A phenylalanine on a strand, with leucines nearby and a glutamate alongside, marks this site on a bacterial aldoketomutase.

Target sequence: MTNHMGAVGIAVSDLDRSVDFYTRVLGMTVLTTFELPHMDEAVVGWGRRGAAVVLMRYTDGSDPTTRDLPVKLVLYLDDPVAAADRIRAEGLPIEREPAPVPQLGGAVVGFAKDPDGYTLELLESPDATS

Starting binder, an 84-residue minibinder: MTEAELEAEIQKAANEEHQAILETILKNGVKDEKQAEEIKEQIAAVLRKYGALNPDLDVEWAADIIFEVMISLYFEVKFYESLN

Structure prediction before any mutation:
């Protein structure tokens, strides 16, 4: 069995702003973009493994980003502290500075927000600590 | 032209080639697994053609993701159109 998550779609209010954040700030790359009758999309990811993120800007007059539903993206990063510093430099909230969590065996965990207010959980990648 | 402007132009060209593949899928669908593999290779070929944008990219991983998104968009657009 080879179950995996391919991509997760999230609604964004400004596609260019979100593409800039996920690429320049988080270090992802644009895999491609799509134009559809009811939305524009950008597919972003780190380019080797794991799920991609599909940034979805609805263009049909709806605006699903006005719904205040909790969304959390769990990101395994080589350097969560550096990522938090870059997110802070964008003027976005750092809800928890990345720091070890004893209950998780000392794993480094931080929390921040993306431009639409989605929660980013910033975890140190196991490969970075090997 | 600046390096940043050149990279954006190359990215736009790659995206337009993928868009053309999507539009063919939206029009015709995907008939069988053989055609699906041919389309995945077309997607990968675009990524290789413009590889300077991300030389570390795992092209097979990216092509699988892009194709799977295209297929999901095919069904989403057909459902959206059926609401008339």
């Amino acid at each position: 069995m080879t179950n995996h998550m391919g991509a997760v779609g999230i609604a964004v209010s400004d596609l260019d702003r979100s593409v800039d954040f996920y690429t320049r700030v988080l270090g992802m790359t644009v895999l491609t973009t799509f134009e559809l009758p009811h939305m524009d999309e950008a597919v972003v990811g780190w380019g080797r493994r794991g799920a991609a993120v599909v940034l979805m800007r609805y263009t049909d007059g709806s605006d699903p980003t006005t719904r205040d539903l909790p969304v959390k993206l769990v990101l395994y990063l080589d350097d969560p502290v550096a990522a938090a510093d870059r997110i802070r430099a964008e003027g976005l909230p750092i809800e928890r500075e990345p720091a070890p969590v004893p209950q998780l065996g000392g794993a480094v965990v931080g929390f921040a927000k993306d431009p639409d207010g989605y929660t980013l959980e910033l975890l140190e990648s196991p490969d970075a600590t090997s | 032209m600046t390096e940043a402007e050149l990279e954006a132009e190359i990215q736009k060209a790659a995206n337009e080639e993928h868009q053309a593949i999507l539009e063919t899928i939206l029009k015709n669908g995907v008939k069988d697994e053989k055609q699906a593999e041919e389309i995945k290779e077309q997607i990968a070929a675009v990524l290789r053609k413009y590889g300077a944008l991300n030389p570390d990219l795992d092209v097979e991983w990216a092509a699988d993701i892009i194709f799977e998104v295209m297929i999901s968009l095919y069904f989403e657009v057909k459902f959206y159109e059926s609401l008339n």

The binder met the site with its first and third helices and a loop. Each round mutated the best binder so far, called the parent. Structures and outcomes all came from computer prediction, with nothing measured in a laboratory.

## Round 1: L22P+D56Q

Binder Leu22, in helix 1, lay against the target's Phe34, while loop residue Asp56 grazed its Gly47 and Arg48. The variant was predicted to bind far worse, and no reliable placement emerged. Proline probably disrupted the helix, although Gln56 may have contributed.

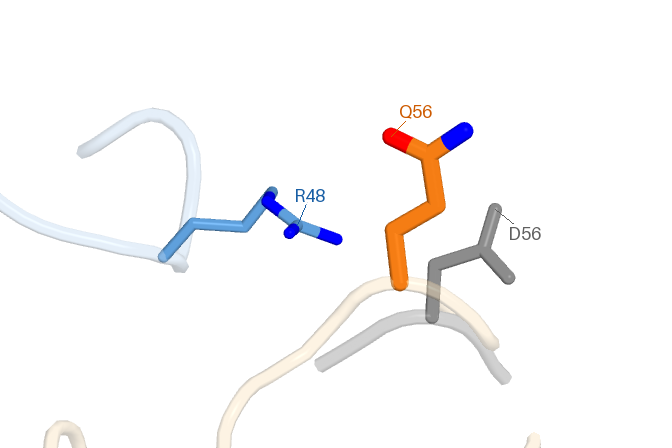
D56Q near target Arg48, with the old side chain gray, the new one orange and the target blue. The close-ups each come from a single predicted structure, whose polar contacts are dashed; only those that persist from model to model count as bonds in the text.

## Round 2: W61E+E68N

In helix 3, Trp61 covered the target's Leu31 and Gly47 to Arg49 and hydrogen-bonded to its Gly50 backbone. Glu68 brushed target His4 and Gly6. Predicted affinity fell. Glu61 reached only Arg48, Asn68 had no lasting partner, and binder Ile65 left Gly6. Losing the ring's coverage may have mattered, but was not tested alone.

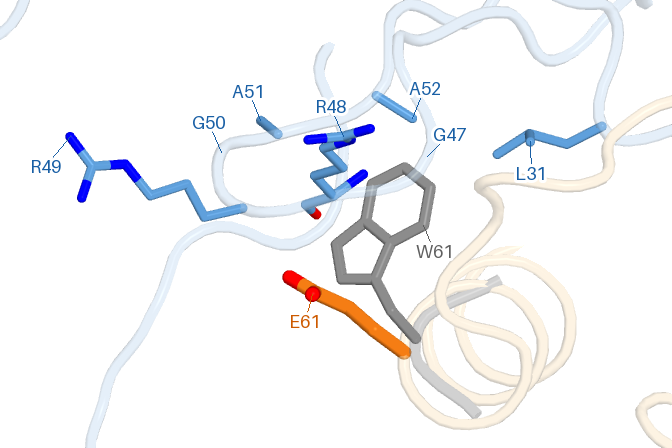
W61E beside target Leu31 and Gly47 to Ala52.

## Round 3: Q19L+L73M

Gln19, in helix 1, hydrogen-bonded to the target's Glu35 backbone; Leu73, in helix 3, touched its Phe34, Leu36 and Glu41. This pair ranked far worse. Met73 kept only Leu36, and binder Gln11 left target Val30. Leu19 scarcely reached Glu35, and its inability to form a side-chain hydrogen bond was a plausible cost.

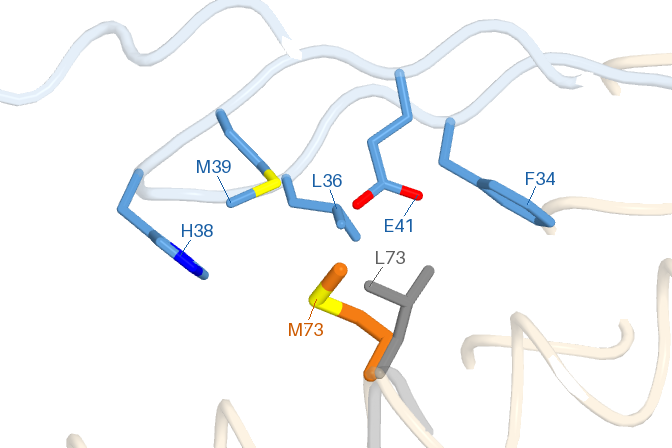
L73M among target Phe34, Leu36 and Glu41.

## Round 4: N15T+L73D

Asn15, in helix 1, rested on the target's Thr32 and Thr33, hydrogen-bonding to the latter. Leu73 again began against target Phe34, Leu36 and Glu41. Predicted affinity increased, and this became the parent. Thr15 touched both threonines without the hydrogen bond, Asp73 touched Leu36, and binder Val77 gained target Pro37. Since Asp73 sat near the like-charged Glu41, the contacts did not readily explain the gain, and neither mutation could be credited alone.

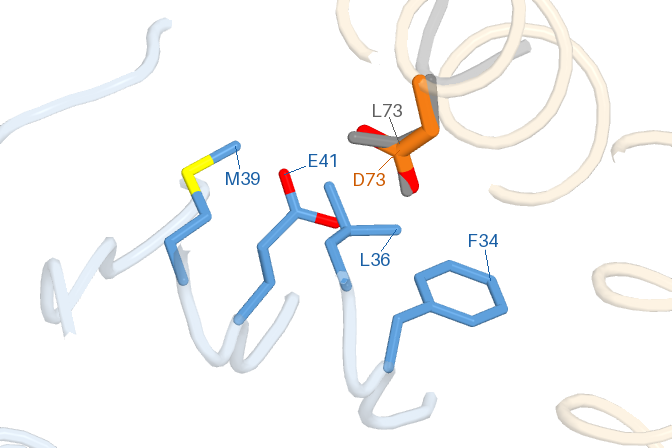
L73D near target Leu36 and Glu41.

## Round 5: W61V+Y80L

Trp61 spanned the target's Leu31 and Gly47 to Gly50 loop, and Tyr80, further along helix 3, leaned on its His38. Predicted affinity was essentially unchanged, so the parent stayed. Leu80 kept His38, while Val61 held only Arg48. Binder Val69 gained target Val54, but binder Asp58, Ile65 and Val77 lost contacts. Why these losses were tolerated was unclear.

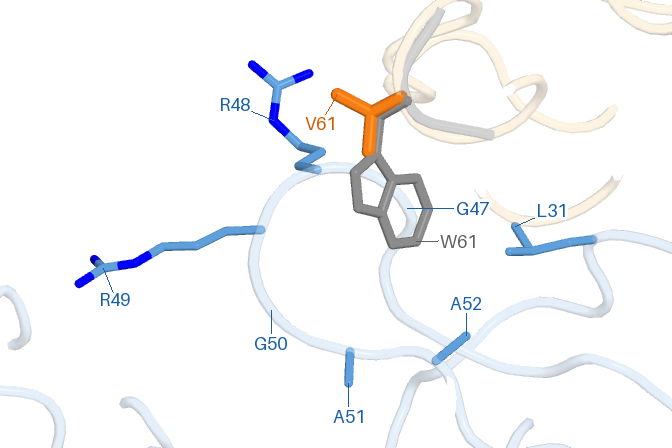
W61V beside target Leu31 and Gly47 to Ala52.

## Round 6: D58E+D73E

Loop residue Asp58 formed a backbone hydrogen bond with the target's Gly47 and touched its Arg48. Asp73 lay on target Leu36. Lengthening both acids was predicted to destabilize the complex. Glu58 kept its contacts and added a salt bridge to Arg48, but Glu73 now pressed against Glu41, and binder Val77 lost Leu36. Repulsion between the glutamates may have outweighed the salt bridge.

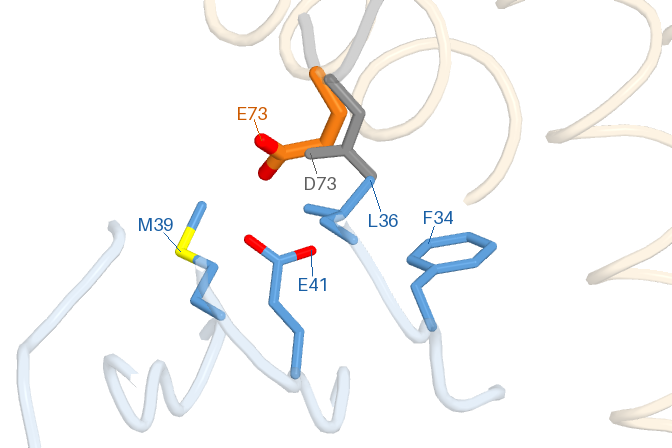
D73E near target Leu36 and Glu41.

## Round 7: Q19S+V69E

Gln19 bonded to the target's Glu35 backbone, and Val69, in helix 3, nestled against its Phe34 and Val43. The design ranked worse. Ser19 merely skimmed target Thr33 and Phe34, while Glu69 met Phe34, Val54 and Glu41. Serine was probably too short for the bond, and a largely oily patch beside an acid seemed a poor home for glutamate.

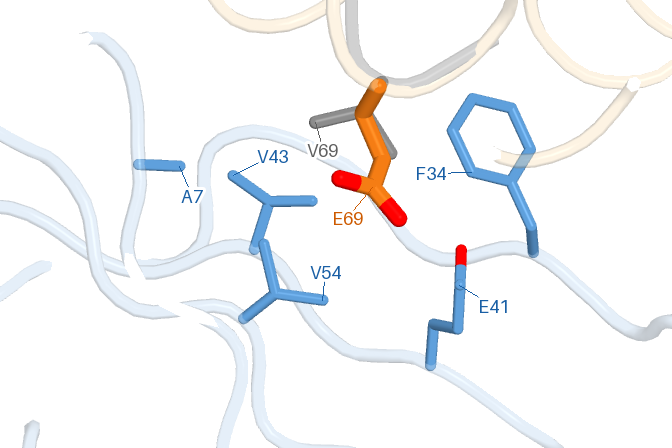
V69E among target Phe34, Glu41, Val43 and Val54.

## Round 8: H18W+D73V

His18, in helix 1, touched and hydrogen-bonded to the target's Thr32, and Asp73 contacted its Leu36. Predicted affinity fell sharply, with no dependable model of the complex. Tryptophan may have been too bulky beside the strand, but the effect of Val73 could not be separated out.

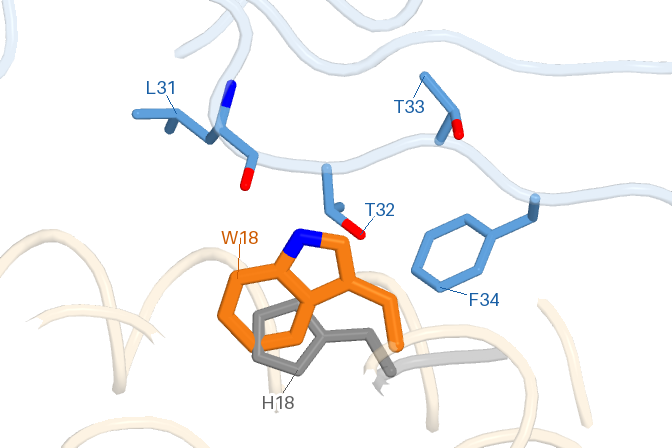
H18W beside target Leu31 to Phe34.

## Round 9: W61I+I66S

Trp61 lay across the target's Gly47 to Gly50 loop, and Ile66, also in helix 3, sat on its Leu31 and Thr32. The pair was predicted to bind much worse. Ile61 retained Arg48 and Arg49, Ser66 hardly met the strand, and binder Thr15, Asp58 and Ile65 lost contacts. Because Val61 had been tolerated in round 5, shrinking the hydrophobic Ile66 was the likelier cause.

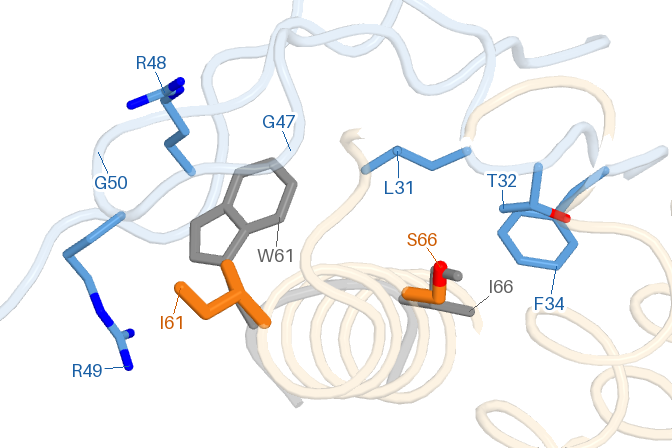
W61I+I66S near target Leu31, Thr32 and Gly47 to Gly50.

## Round 10: M70E+D73K

In helix 3, Met70 rested on the target's Phe34, and Asp73 on its Leu36 near Glu41. The mutations were predicted to destabilize the complex greatly. Lys73 formed a salt bridge with Glu41 but left Leu36, and binder Thr15 lost target Thr32. Glu70 lay against Phe34 and Val43, close to Glu41, where burying a negative charge was probably costly.

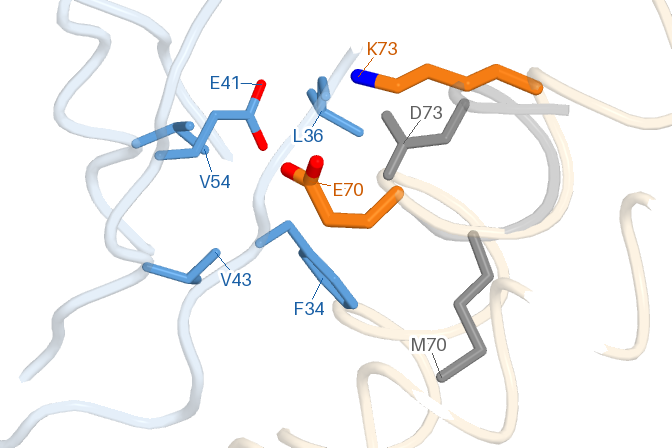
M70E+D73K near target Phe34, Glu41 and Val43, with the old binder laid onto the new pose.

## Round 11: Q19L+E76A

Both original residues made hydrogen bonds: Gln19 to the target's Glu35 backbone, and Glu76, in helix 3, to its His38. Predicted affinity decreased steeply. Leu19 only brushed Phe34 and Glu35, and Ala76 scarcely reached His38. Neither side chain could hydrogen-bond, which likely loosened both helices.

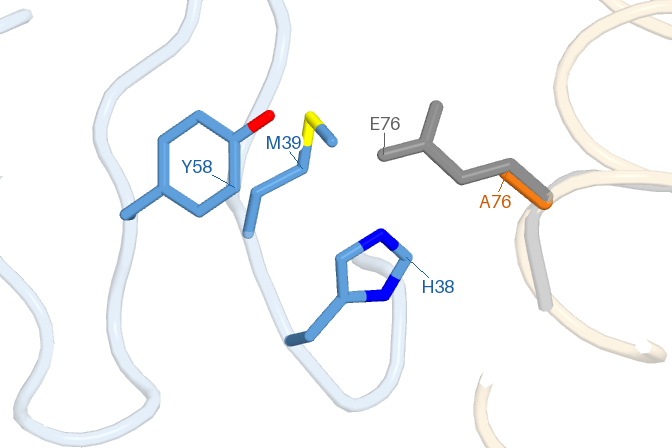
E76A near target His38, Met39 and Tyr58.

## Round 12: Q19V+Y80H

Gln19 held the target's Glu35, and Tyr80 leaned on its His38. This combination was predicted to bind worse. His80 preserved its contact, but Val19 met Phe34 instead of Glu35. Binder Trp61 gained target Ala52, while binder Thr15 and Val77 lost contacts. Hydrophobic contact at position 19 apparently did not replace the hydrogen bond.

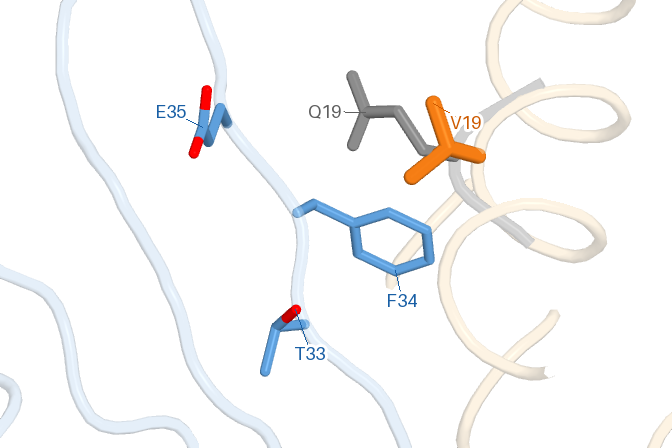
Q19V beside target Thr33, Phe34 and Glu35.

## Round 13: Q11E+Q19S

Along helix 1, Gln11 lay on the target's Val30 and Gln19 bonded to its Glu35. The variant ranked worse. Glu11 nearly lost Val30, and Ser19 again only grazed Thr33 and Phe34. A second decline with Ser19 suggested that glutamine's reach mattered, though the new charge could also have hurt.

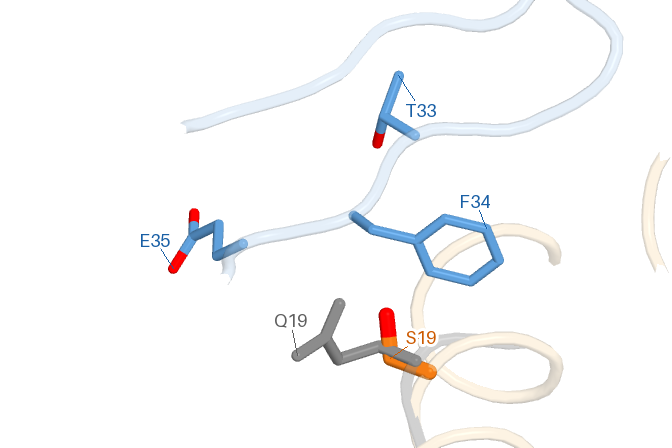
Q19S beside target Thr33, Phe34 and Glu35.

## Round 14: Q19K+W61Q

Gln19 and Trp61 each hydrogen-bonded to the target's backbone, at Glu35 and Gly50 respectively. Predicted affinity fell a long way. Lys19 touched Phe34 and formed a salt bridge with Glu35, Gln61 kept only Arg48, and binder Asn54, Asp58 and Ile65 lost interactions. The salt bridge seemingly could not repay the loss of both backbone bonds.

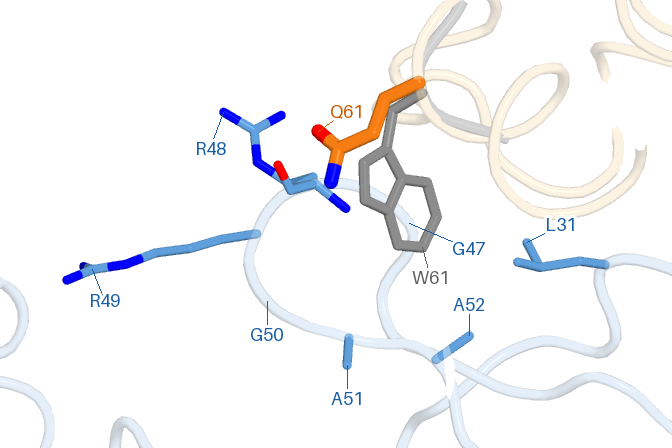
W61Q beside target Leu31 and Gly47 to Ala52.

## Round 15: L22A+I65L

Leu22 touched the target's Phe34, and Ile65, in helix 3, fitted against its Gly6 and Leu31. The result ranked far worse. Ala22 still reached Phe34, Leu65 shifted to Ala52, and binder Val77 lost target Leu36. Alanine offers less surface and leucine branches differently from isoleucine, so either could have spoiled the fit.

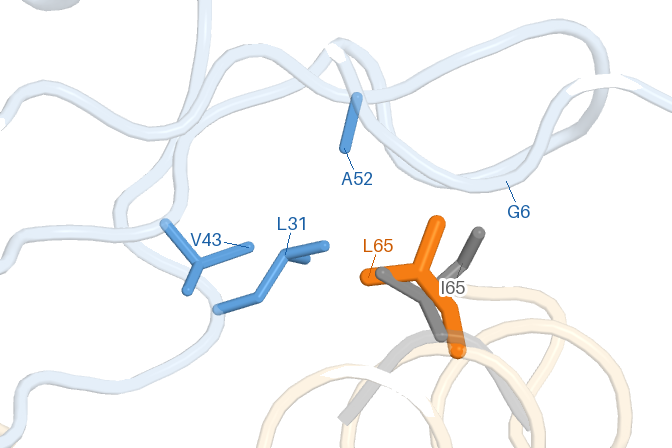
I65L among target Gly6, Leu31, Val43 and Ala52.

## Round 16: D58M+E76L

Asp58 met the target's Gly47 and Arg48, while Glu76 hydrogen-bonded to its His38. The variant was predicted to bind far worse and could not be placed with confidence. Leucine, like alanine earlier, offered His38 no hydrogen bond, a possible cause alongside the loss of the acid near Arg48.

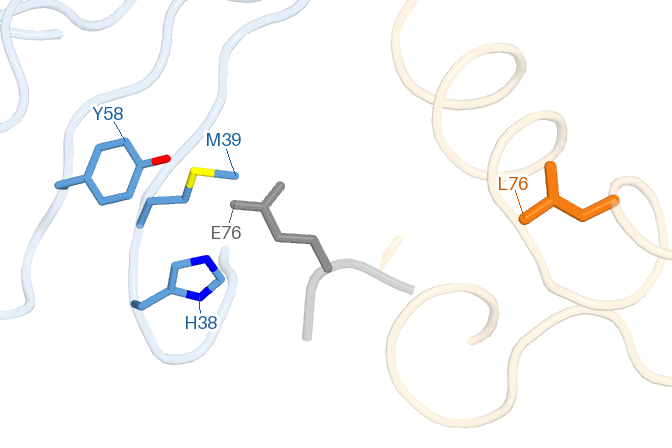
E76L near target His38, with the variant laid onto the earlier design's pose.

## Round 17: W61Y+E76Q

Trp61 covered the target's Leu31 and neighboring loop, bonding to Gly50, and Glu76 bonded to its His38. These mutations were predicted to stabilize the complex and gave a new parent. Tyr61 gave up Leu31 but lay along Gly47 to Gly50, hydrogen-bonding to the backbones of Arg49 and Gly50. Gln76 kept the His38 bond, though binder Asp58 lost Arg48. The added bond may have helped, as may removing a negative charge facing a site that includes Glu41.

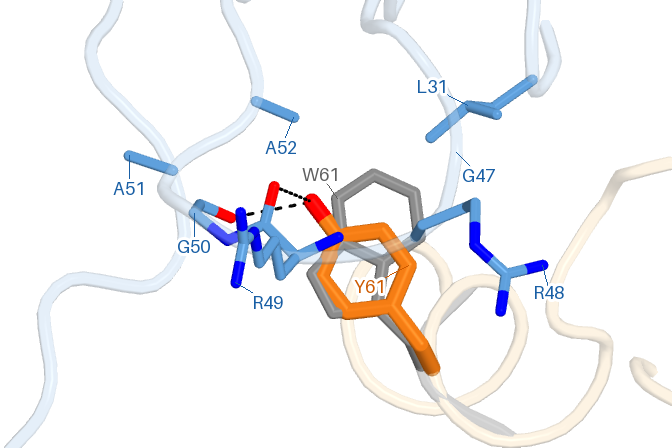
W61Y beside target Leu31 and Gly47 to Ala52.

## Round 18: E68I+V77A

In the new parent's helix 3, Glu68 hydrogen-bonded to the target's His4, and Val77 touched its Leu36 and Pro37. Predicted affinity decreased, and the parent was retained. Neither Ile68 nor Ala77 kept a stable contact; binder Gln76 also lost His38, and Tyr61 its bond to Arg49. Removing supports on both sides probably let the helix shift.

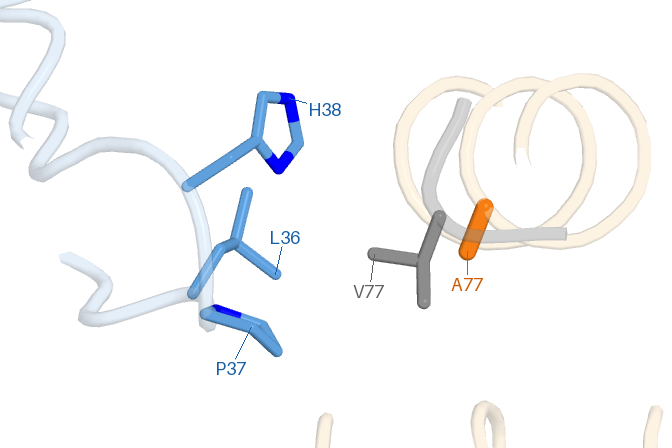
V77A near target Leu36, Pro37 and His38.

## The resulting binder

The best design came from round 17 and carried N15T+W61Y+L73D+E76Q. It ranked better than the start, with a confidently modelled interface.

Final sequence: MTEAELEAEIQKAATEEHQAILETILKNGVKDEKQAEEIKEQIAAVLRKYGALNPDLDVEYAADIIFEVMISDYFQVKFYESLN

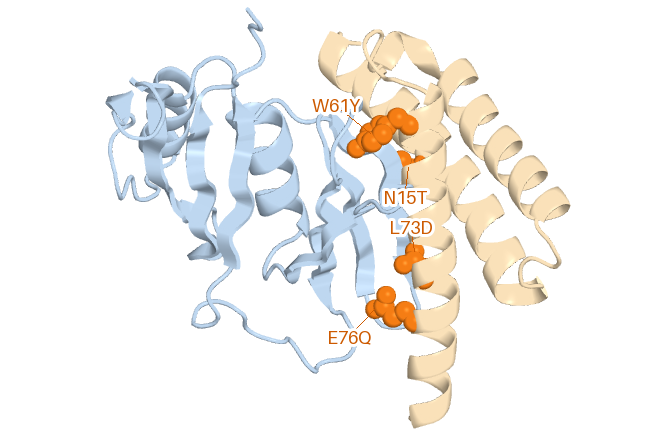
The final complex, with the target pale blue, the binder pale orange and the side chains that differ from the start as orange spheres.

Because mutations came in pairs, preferences at single positions remained inferences. The predictions favored a hydrophobic center, with binder Leu22, Val69 and Met70 on target Phe34, Ile66 on Leu31 and Thr32, Ile65 on Gly6, and Val77 on Leu36 and Pro37.

Around it they favored hydrogen-bonding side chains: His18 for target Thr32, Gln19 for the Glu35 backbone, Glu68 for His4 and Gln76 for His38. Tyr61 suited the target's Gly47 to Gly50 loop, although valine was tolerated there in one pairing. Thr15 and the short Asp73 were favored together.

The predictions argued against proline in helix 1, replacing Gln19, shrinking the central hydrophobic residues, acids at positions 69 and 70, and nonpolar residues at 76. New salt bridges were no shortcut: every variant that gained one was predicted to bind worse than its parent.